# Nanobody design against a polymerase beta nucleotidyltransferase domain

The target is a polymerase beta nucleotidyltransferase domain-containing protein from Ignavibacteria.

Target sequence: MQSNNVTEKLIEKLSSAFSDFNGLYHFGSRAANTNRAESDYDYILIFEKTGYEKELEVAGIISLVEYEEDAAIDYKIFTTKGIRSIEYIRKEVNPIFINKAVDNGIYYGRI

Starting nanobody, numbered sequentially rather than by an antibody scheme: QVQLVESGGGLVQPGGSLRLSCVASGFTIRPYKINWFRQAPGKEREFVAGVSGFLGITYYADSVKGRFTVSRDDAKNTVYLQMNSLKPEDTGVYYCKRQGFTPFEDLWGQGTQVTVSS

Modelled complex:
Amino acid sequence: MQSNNVTEKLIEKLSSAFSDFNGLYHFGSRAANTNRAESDYDYILIFEKTGYEKELEVAGIISLVEYEEDAAIDYKIFTTKGIRSIEYIRKEVNPIFINKAVDNGIYYGRI
Amino acid sequence: QVQLVESGGGLVQPGGSLRLSCVASGFTIRPYKINWFRQAPGKEREFVAGVSGFLGITYYADSVKGRFTVSRDDAKNTVYLQMNSLKPEDTGVYYCKRQGFTPFEDLWGQGTQVTVSS
Repeated sequence: MQSNNVTEKLIEKLSSAFSDFNGLYHFGSRAANTNRAESDYDYILIFEKTGYEKELEVAGIISLVEYEEDAAIDYKIFTTKGIRSIEYIRKEVNPIFINKAVDNGIYYGRI
Repeated sequence: QVQLVESGGGLVQPGGSLRLSCVASGFTIRPYKINWFRQAPGKEREFVAGVSGFLGITYYADSVKGRFTVSRDDAKNTVYLQMNSLKPEDTGVYYCKRQGFTPFEDLWGQGTQVTVSS
């Protein structure tokens, strides 16, 4: 299974910055049609814990990768517990996004 | 409270221009991606343009490239959409959206009406 340069950079930077980074789901964007979607790459990022300070650091890392790769990146941060409870929060969390990531995406993680 | 308020919409002739503003209050926009969407009557809300947090990378739907420019002024806590060479198909309610870091933090404005009509 091949990853792209954006995904490899994200995994490297997030793993280096956060010891509790558990992995990410990468799922397709709408890059195959002639209209650019809101983003080129879509991710769920999984950590053991979240918080505003981590959220800002992640946002900074994402912005740097967007600049370096000239790419539009959308993402959402989840805890490991939160992603495992997906059936309980689907209605409240934009179920289309989560279903695409979990059902059709590629997981890159330690376990 | 935490909100986004759009303004600057109105009635304009084809080929005209409008500048929309999206003013944030209750939070600072600097780390957030802010996107513009629009919705014509009877249609789904569609992406128009967006600008990333921090570095200000811009993105555009193909239908507006070359005509619209999104920009941000973090000191004024405001995002702008400059719309040039307007067409009747640009008619709709324009919304700004703050892309949340977590699933529960997306924020939408109330919208501003843009009507392009002769």

All structures and outcomes here are computed predictions, untested by experiment.

## Trial 1: Tyr32 to Leu

Changing Tyr32 to Leu in the binder's CDR1 is predicted to be harmful. The tyrosine only grazes target Tyr52, yet the variant cannot be placed reliably. So faint a contact does not explain the loss, and the starting design remains the current lead.

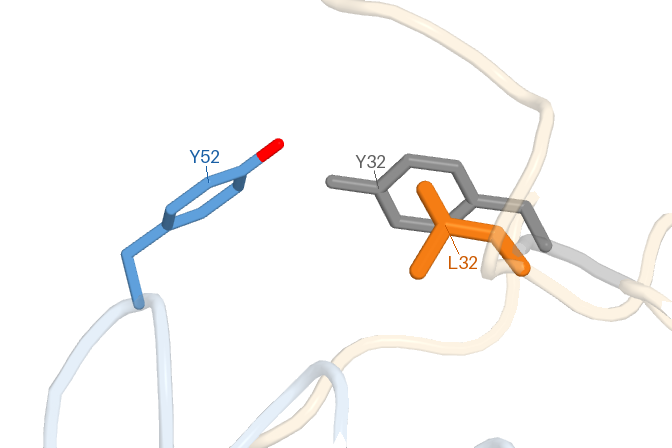
Tyr32 to Leu near Tyr52, with the old side chain gray, the new one orange and target residues blue. Here and below, any dashes link polar atoms that lie close in one sampled model; a bond that most other predictions lack is treated as absent in the text.

## Trial 2: Lys33 to Trp

Lys33 to Trp, also in CDR1, ranks worse and is dropped. The lysine forms salt bridges with target Glu66 and Asp74 and a hydrogen bond to the Ile73 backbone. Bulky, neutral tryptophan cannot pair with those charges, which may be why its placement is uncertain.

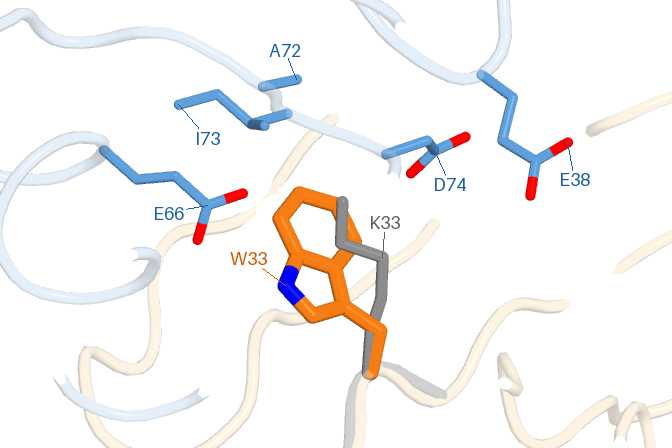
Lys33 to Trp, overlaid on the earlier pose, near target Glu66, Ile73 and Asp74.

## Trial 3: Phe101 to Leu

In CDR3, Phe101 to Leu ranks worse and is not kept. The ring rests against the target's helical Glu55, Leu56 and Ala59, while its backbone hydrogen-bonds to that of Ile77. Leucine gives no dependable binding mode, perhaps because it fills this space less well.

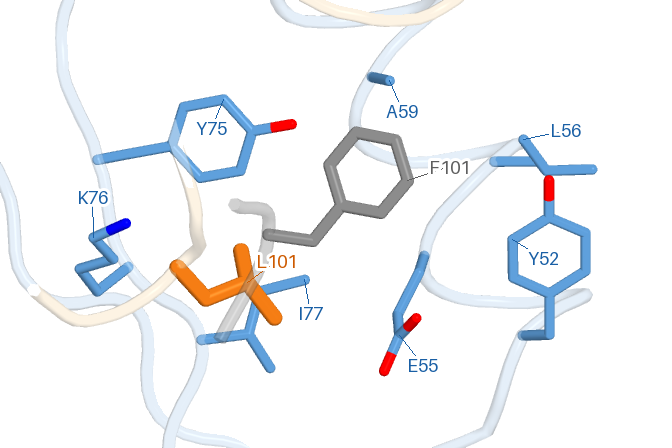
Phe101 to Leu, overlaid on the earlier pose, among target Glu55, Leu56, Ala59 and Ile77.

## Trial 4: Pro103 to Val

Pro103 to Val, further along CDR3, is predicted to be helpful and becomes the current lead. Valine keeps proline's contacts with target Phe78 and Val93 and adds Lys76, while binder Phe37 gains contact with target Glu38. A branched hydrophobic side chain on a freer backbone may fit this largely nonpolar patch better.

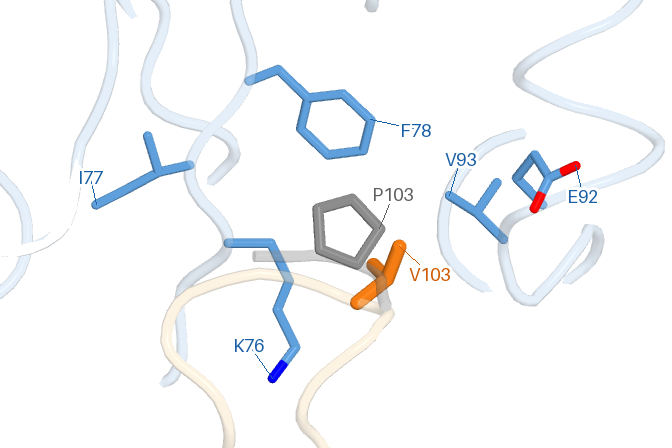
Pro103 to Val beside target Lys76, Phe78 and Val93.

## Trial 5: Gln99 to Glu

The CDR3 change Gln99 to Glu ranks better and is carried forward. Glutamine hydrogen-bonds to target Glu38 and Asp74, whereas glutamate forms a salt bridge with Lys76. The charge pair seems to outweigh those bonds, along with the lost contacts of binder Phe37 with target Glu38 and binder Leu55 with target Ser63.

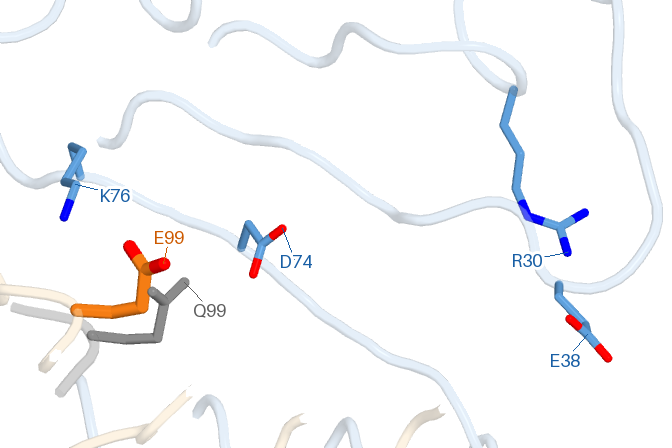
Gln99 to Glu near target Glu38, Asp74 and Lys76.

## Trial 6: Thr102 to Ile

With Thr102 to Ile in CDR3, the design ranks far worse and is set aside. Threonine lightly brushes target Glu55, Lys76 and Ile77, and the variant's position is unresolved. These weak contacts hardly account for the drop, though the loop may need threonine to hold its shape.

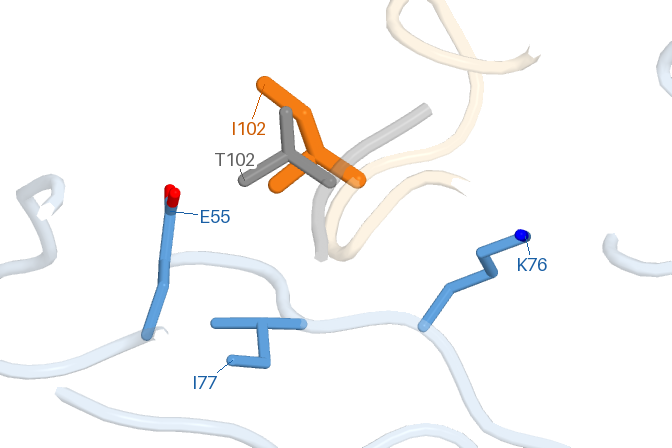
Thr102 to Ile near target Glu55, Lys76 and Ile77.

## Trial 7: Phe54 to Met and Asp106 to Asn

Together, Phe54 to Met in CDR2 and Asp106 to Asn in CDR3 are predicted to be very harmful, so neither is kept. Phe54 covers the small helical residues Ala59, Gly60 and Ser63 of the target, and Asp106 forms a salt bridge with its Lys76. Losing either the flat ring or the charge could explain why no reliable complex emerges.

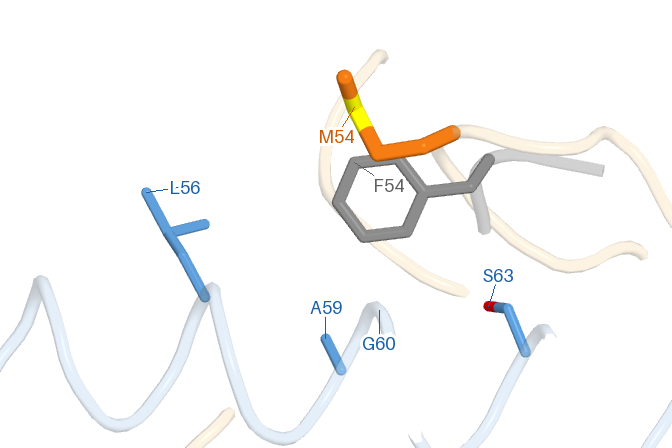
Phe54 to Met over target Ala59, Gly60 and Ser63.

## Trial 8: Phe101 to Tyr

Phe101 to Tyr ranks far below the current lead, which stays. The phenylalanine now meets target Tyr52 as well as Glu55, Leu56 and Ala59. Tyrosine adds only a hydroxyl yet leaves the binder's placement in doubt, suggesting little room for a polar tip.

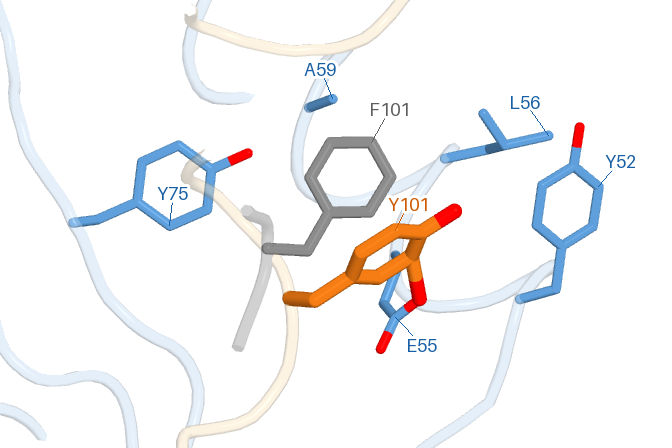
Phe101 to Tyr among target Tyr52, Glu55, Leu56 and Ala59.

## Trial 9: Phe101 to Ile

Phe101 to Ile is predicted to be strongly harmful and is discarded. Isoleucine is hydrophobic but shorter and branched, and no convincing fit replaces the ring's contacts. Alongside leucine and tyrosine, this suggests the site selects for phenylalanine's particular shape.

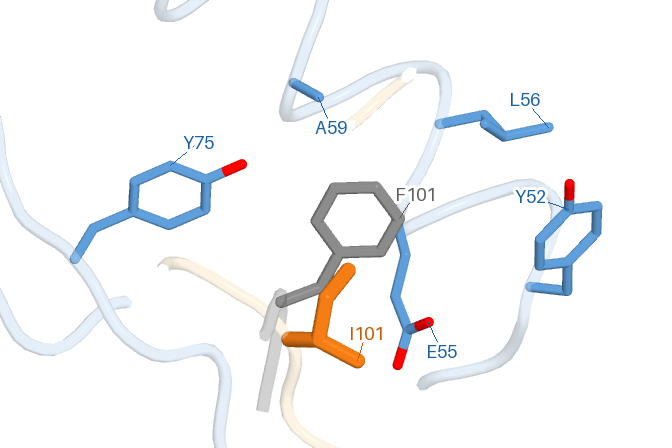
Phe101 to Ile beside target Tyr52, Leu56 and Ala59.

## Trial 10: Leu55 to Thr and Glu105 to Lys

Combining Leu55 to Thr in CDR2 with Glu105 to Lys in CDR3 ranks worse, and the current lead stands. Leucine lies against target Tyr67, while the smaller threonine touches Ser63 instead. Lysine removes the like-charge pairing of binder Glu105 with target Glu55 but finds no lasting partner. Either change could be responsible.

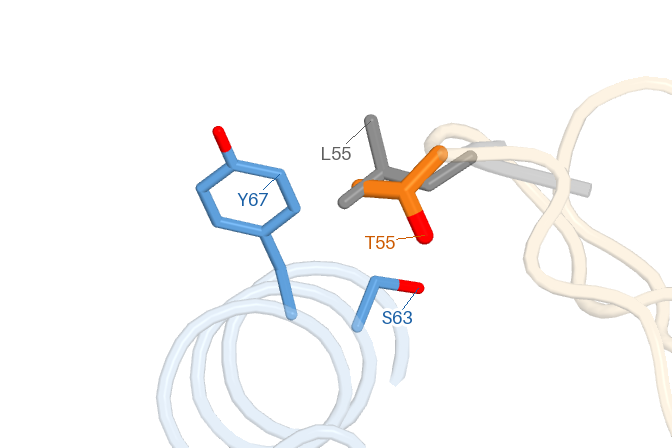
Leu55 to Thr near target Ser63 and Tyr67.

## Trial 11: Tyr59 to Gln and Phe104 to Tyr

Tyr59 to Gln in CDR2 and Phe104 to Tyr in CDR3 are jointly predicted to be helpful, and both enter the current lead. Tyr59 hydrogen-bonds to target Glu66 and the Ala71 backbone and touches Ala71 and Ala72; glutamine gives up the bonds and rests against Ala37 and Ala72. Tyr104 keeps phenylalanine's contact with target Val93 and adds Ile89.

Elsewhere, binder Ser52 and Asp106 gain hydrogen bonds to target Glu66 and Asn94, respectively. Binder Gly53 loses its backbone bond to target Ser63, and binder Ile57 leaves Tyr67. The interface appears to resettle, and neither change can be credited alone.

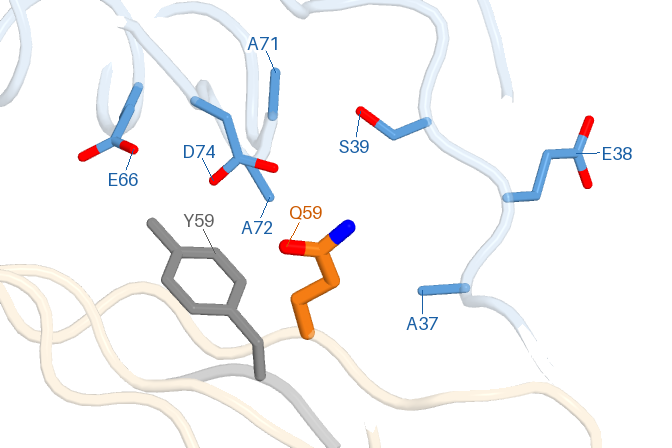
Tyr59 to Gln near target Ala37, Glu66, Ala71 and Ala72.

## Trial 12: Lys33 to Asp and Phe54 to Ser

Lys33 to Asp with Phe54 to Ser ranks far worse and is abandoned. Aspartate puts a negative charge where lysine engages target Asp74 and the Ile73 backbone. Serine removes the ring covering target Ala59, Gly60 and Ser63. Either could leave the binder without a well-defined position.

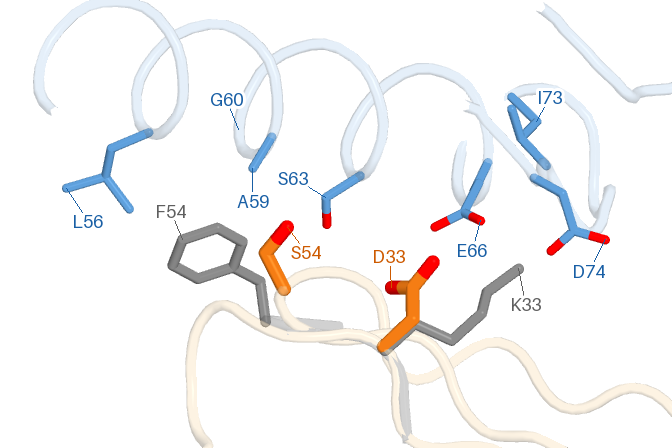
Lys33 to Asp and Phe54 to Ser, overlaid on the earlier pose, near target Ala59, Gly60, Ser63 and Asp74.

## Trial 13: Phe101 to Arg and Val103 to Ser

Considerable harm is predicted for Phe101 to Arg plus Val103 to Ser, and neither is retained. Besides Phe101's contacts, the pair puts at risk those of Val103, which now meets target Lys76, Phe78, Ile89 and Asn94 and bonds to Asn94 through its backbone. Making both hydrophobic residues polar plausibly explains the uncertain docking, though their effects cannot be separated.

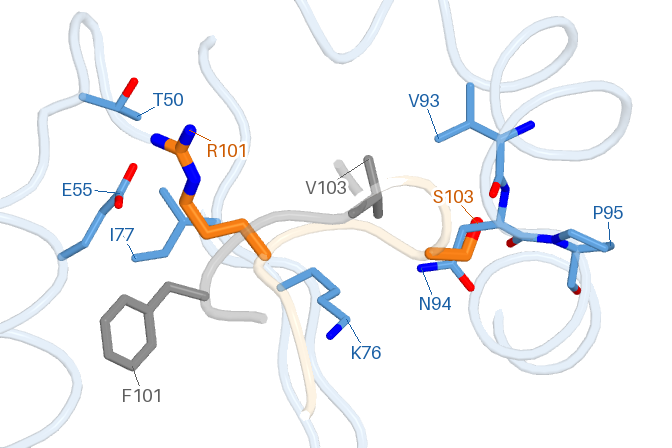
Phe101 to Arg and Val103 to Ser, overlaid on the earlier pose, near target Glu55, Lys76, Ile77 and Asn94.

## Trial 14: Gly100 to Tyr

Gly100 to Tyr in CDR3 ranks far worse, so glycine stays. Its backbone hydrogen-bonds to Lys76 on a target strand. Tyrosine yields no trustworthy arrangement, probably because a large ring obstructs this close approach or distorts the loop.

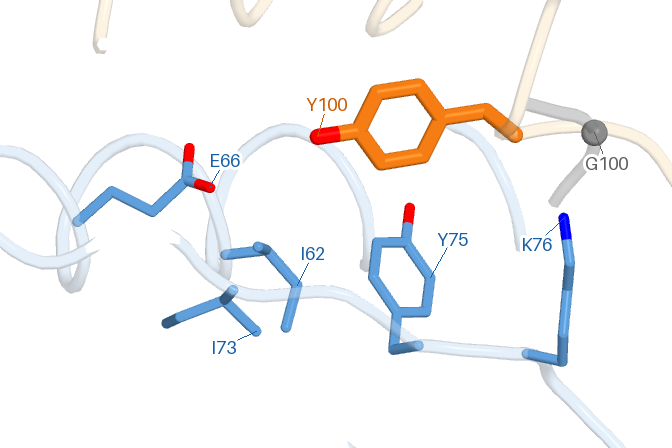
Gly100 to Tyr, overlaid on the earlier pose, near target Ile62, Tyr75 and Lys76.

## Trial 15: Glu105 to Lys

On its own, Glu105 to Lys is predicted to be very harmful and is not adopted. Reversing a negative charge near target Glu55 looks attractive, yet the variant cannot be positioned with confidence. The contacts do not explain this. Lysine may also have contributed to the loss in trial 10, though that was a different background.

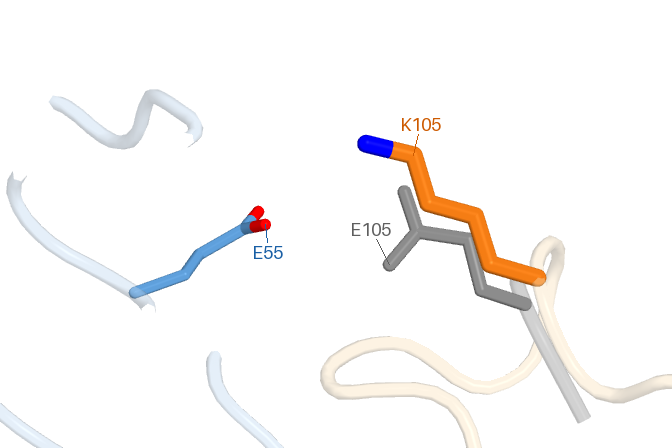
Glu105 to Lys near target Glu55.

## Trial 16: Lys33 to Arg and Thr102 to Asp

Lys33 to Arg with Thr102 to Asp falls far down the ranking and is dropped. Arginine preserves the charge facing target Asp74 but is bulkier, while aspartate brings a negative charge near target Glu55. No clear binding mode remains, and either change may be the cause.

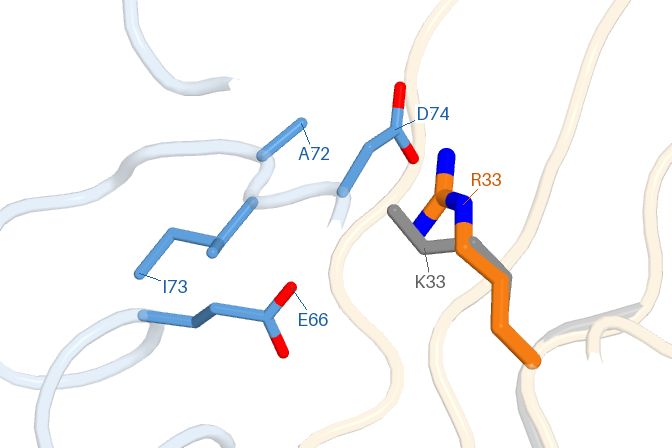
Lys33 to Arg, overlaid on the earlier pose, near target Glu66, Ile73 and Asp74.

## The resulting design

The best design comes from trial 11 and carries Tyr59 to Gln, Gln99 to Glu, Pro103 to Val and Phe104 to Tyr. It ranks far better than the start, with moderate confidence in its predicted interface.

Final sequence: QVQLVESGGGLVQPGGSLRLSCVASGFTIRPYKINWFRQAPGKEREFVAGVSGFLGITQYADSVKGRFTVSRDDAKNTVYLQMNSLKPEDTGVYYCKREGFTVYEDLWGQGTQVTVSS

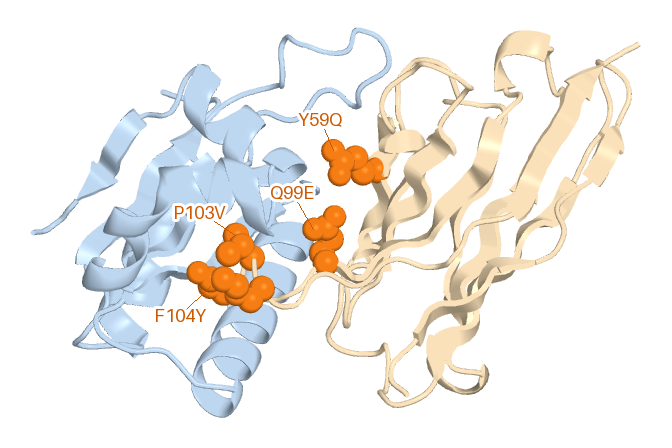
The final complex, with the target pale blue, the binder pale orange and changed side chains as orange spheres.

## What this target wants

The predictions favor a CDR3 fitted closely to the target strand around Lys76 and Ile77. That means Glu99 and Asp106 pairing with Lys76, glycine at 100, and phenylalanine at 101 against the neighboring helix. They also favor hydrophobic Val103 beside target Phe78 and, as a pair, Gln59 and Tyr104.

Outside CDR3, they favor Lys33 facing target Asp74. Hydrophobic Phe54 and Leu55 also appear worth keeping against the target's helical surface, although both were changed only in combinations.

The predictions argue against bulk at binder position 100, even close substitutes for Phe101, and charge reversal at Glu105. They also favor keeping Tyr32 and Thr102, despite how little these touch the target.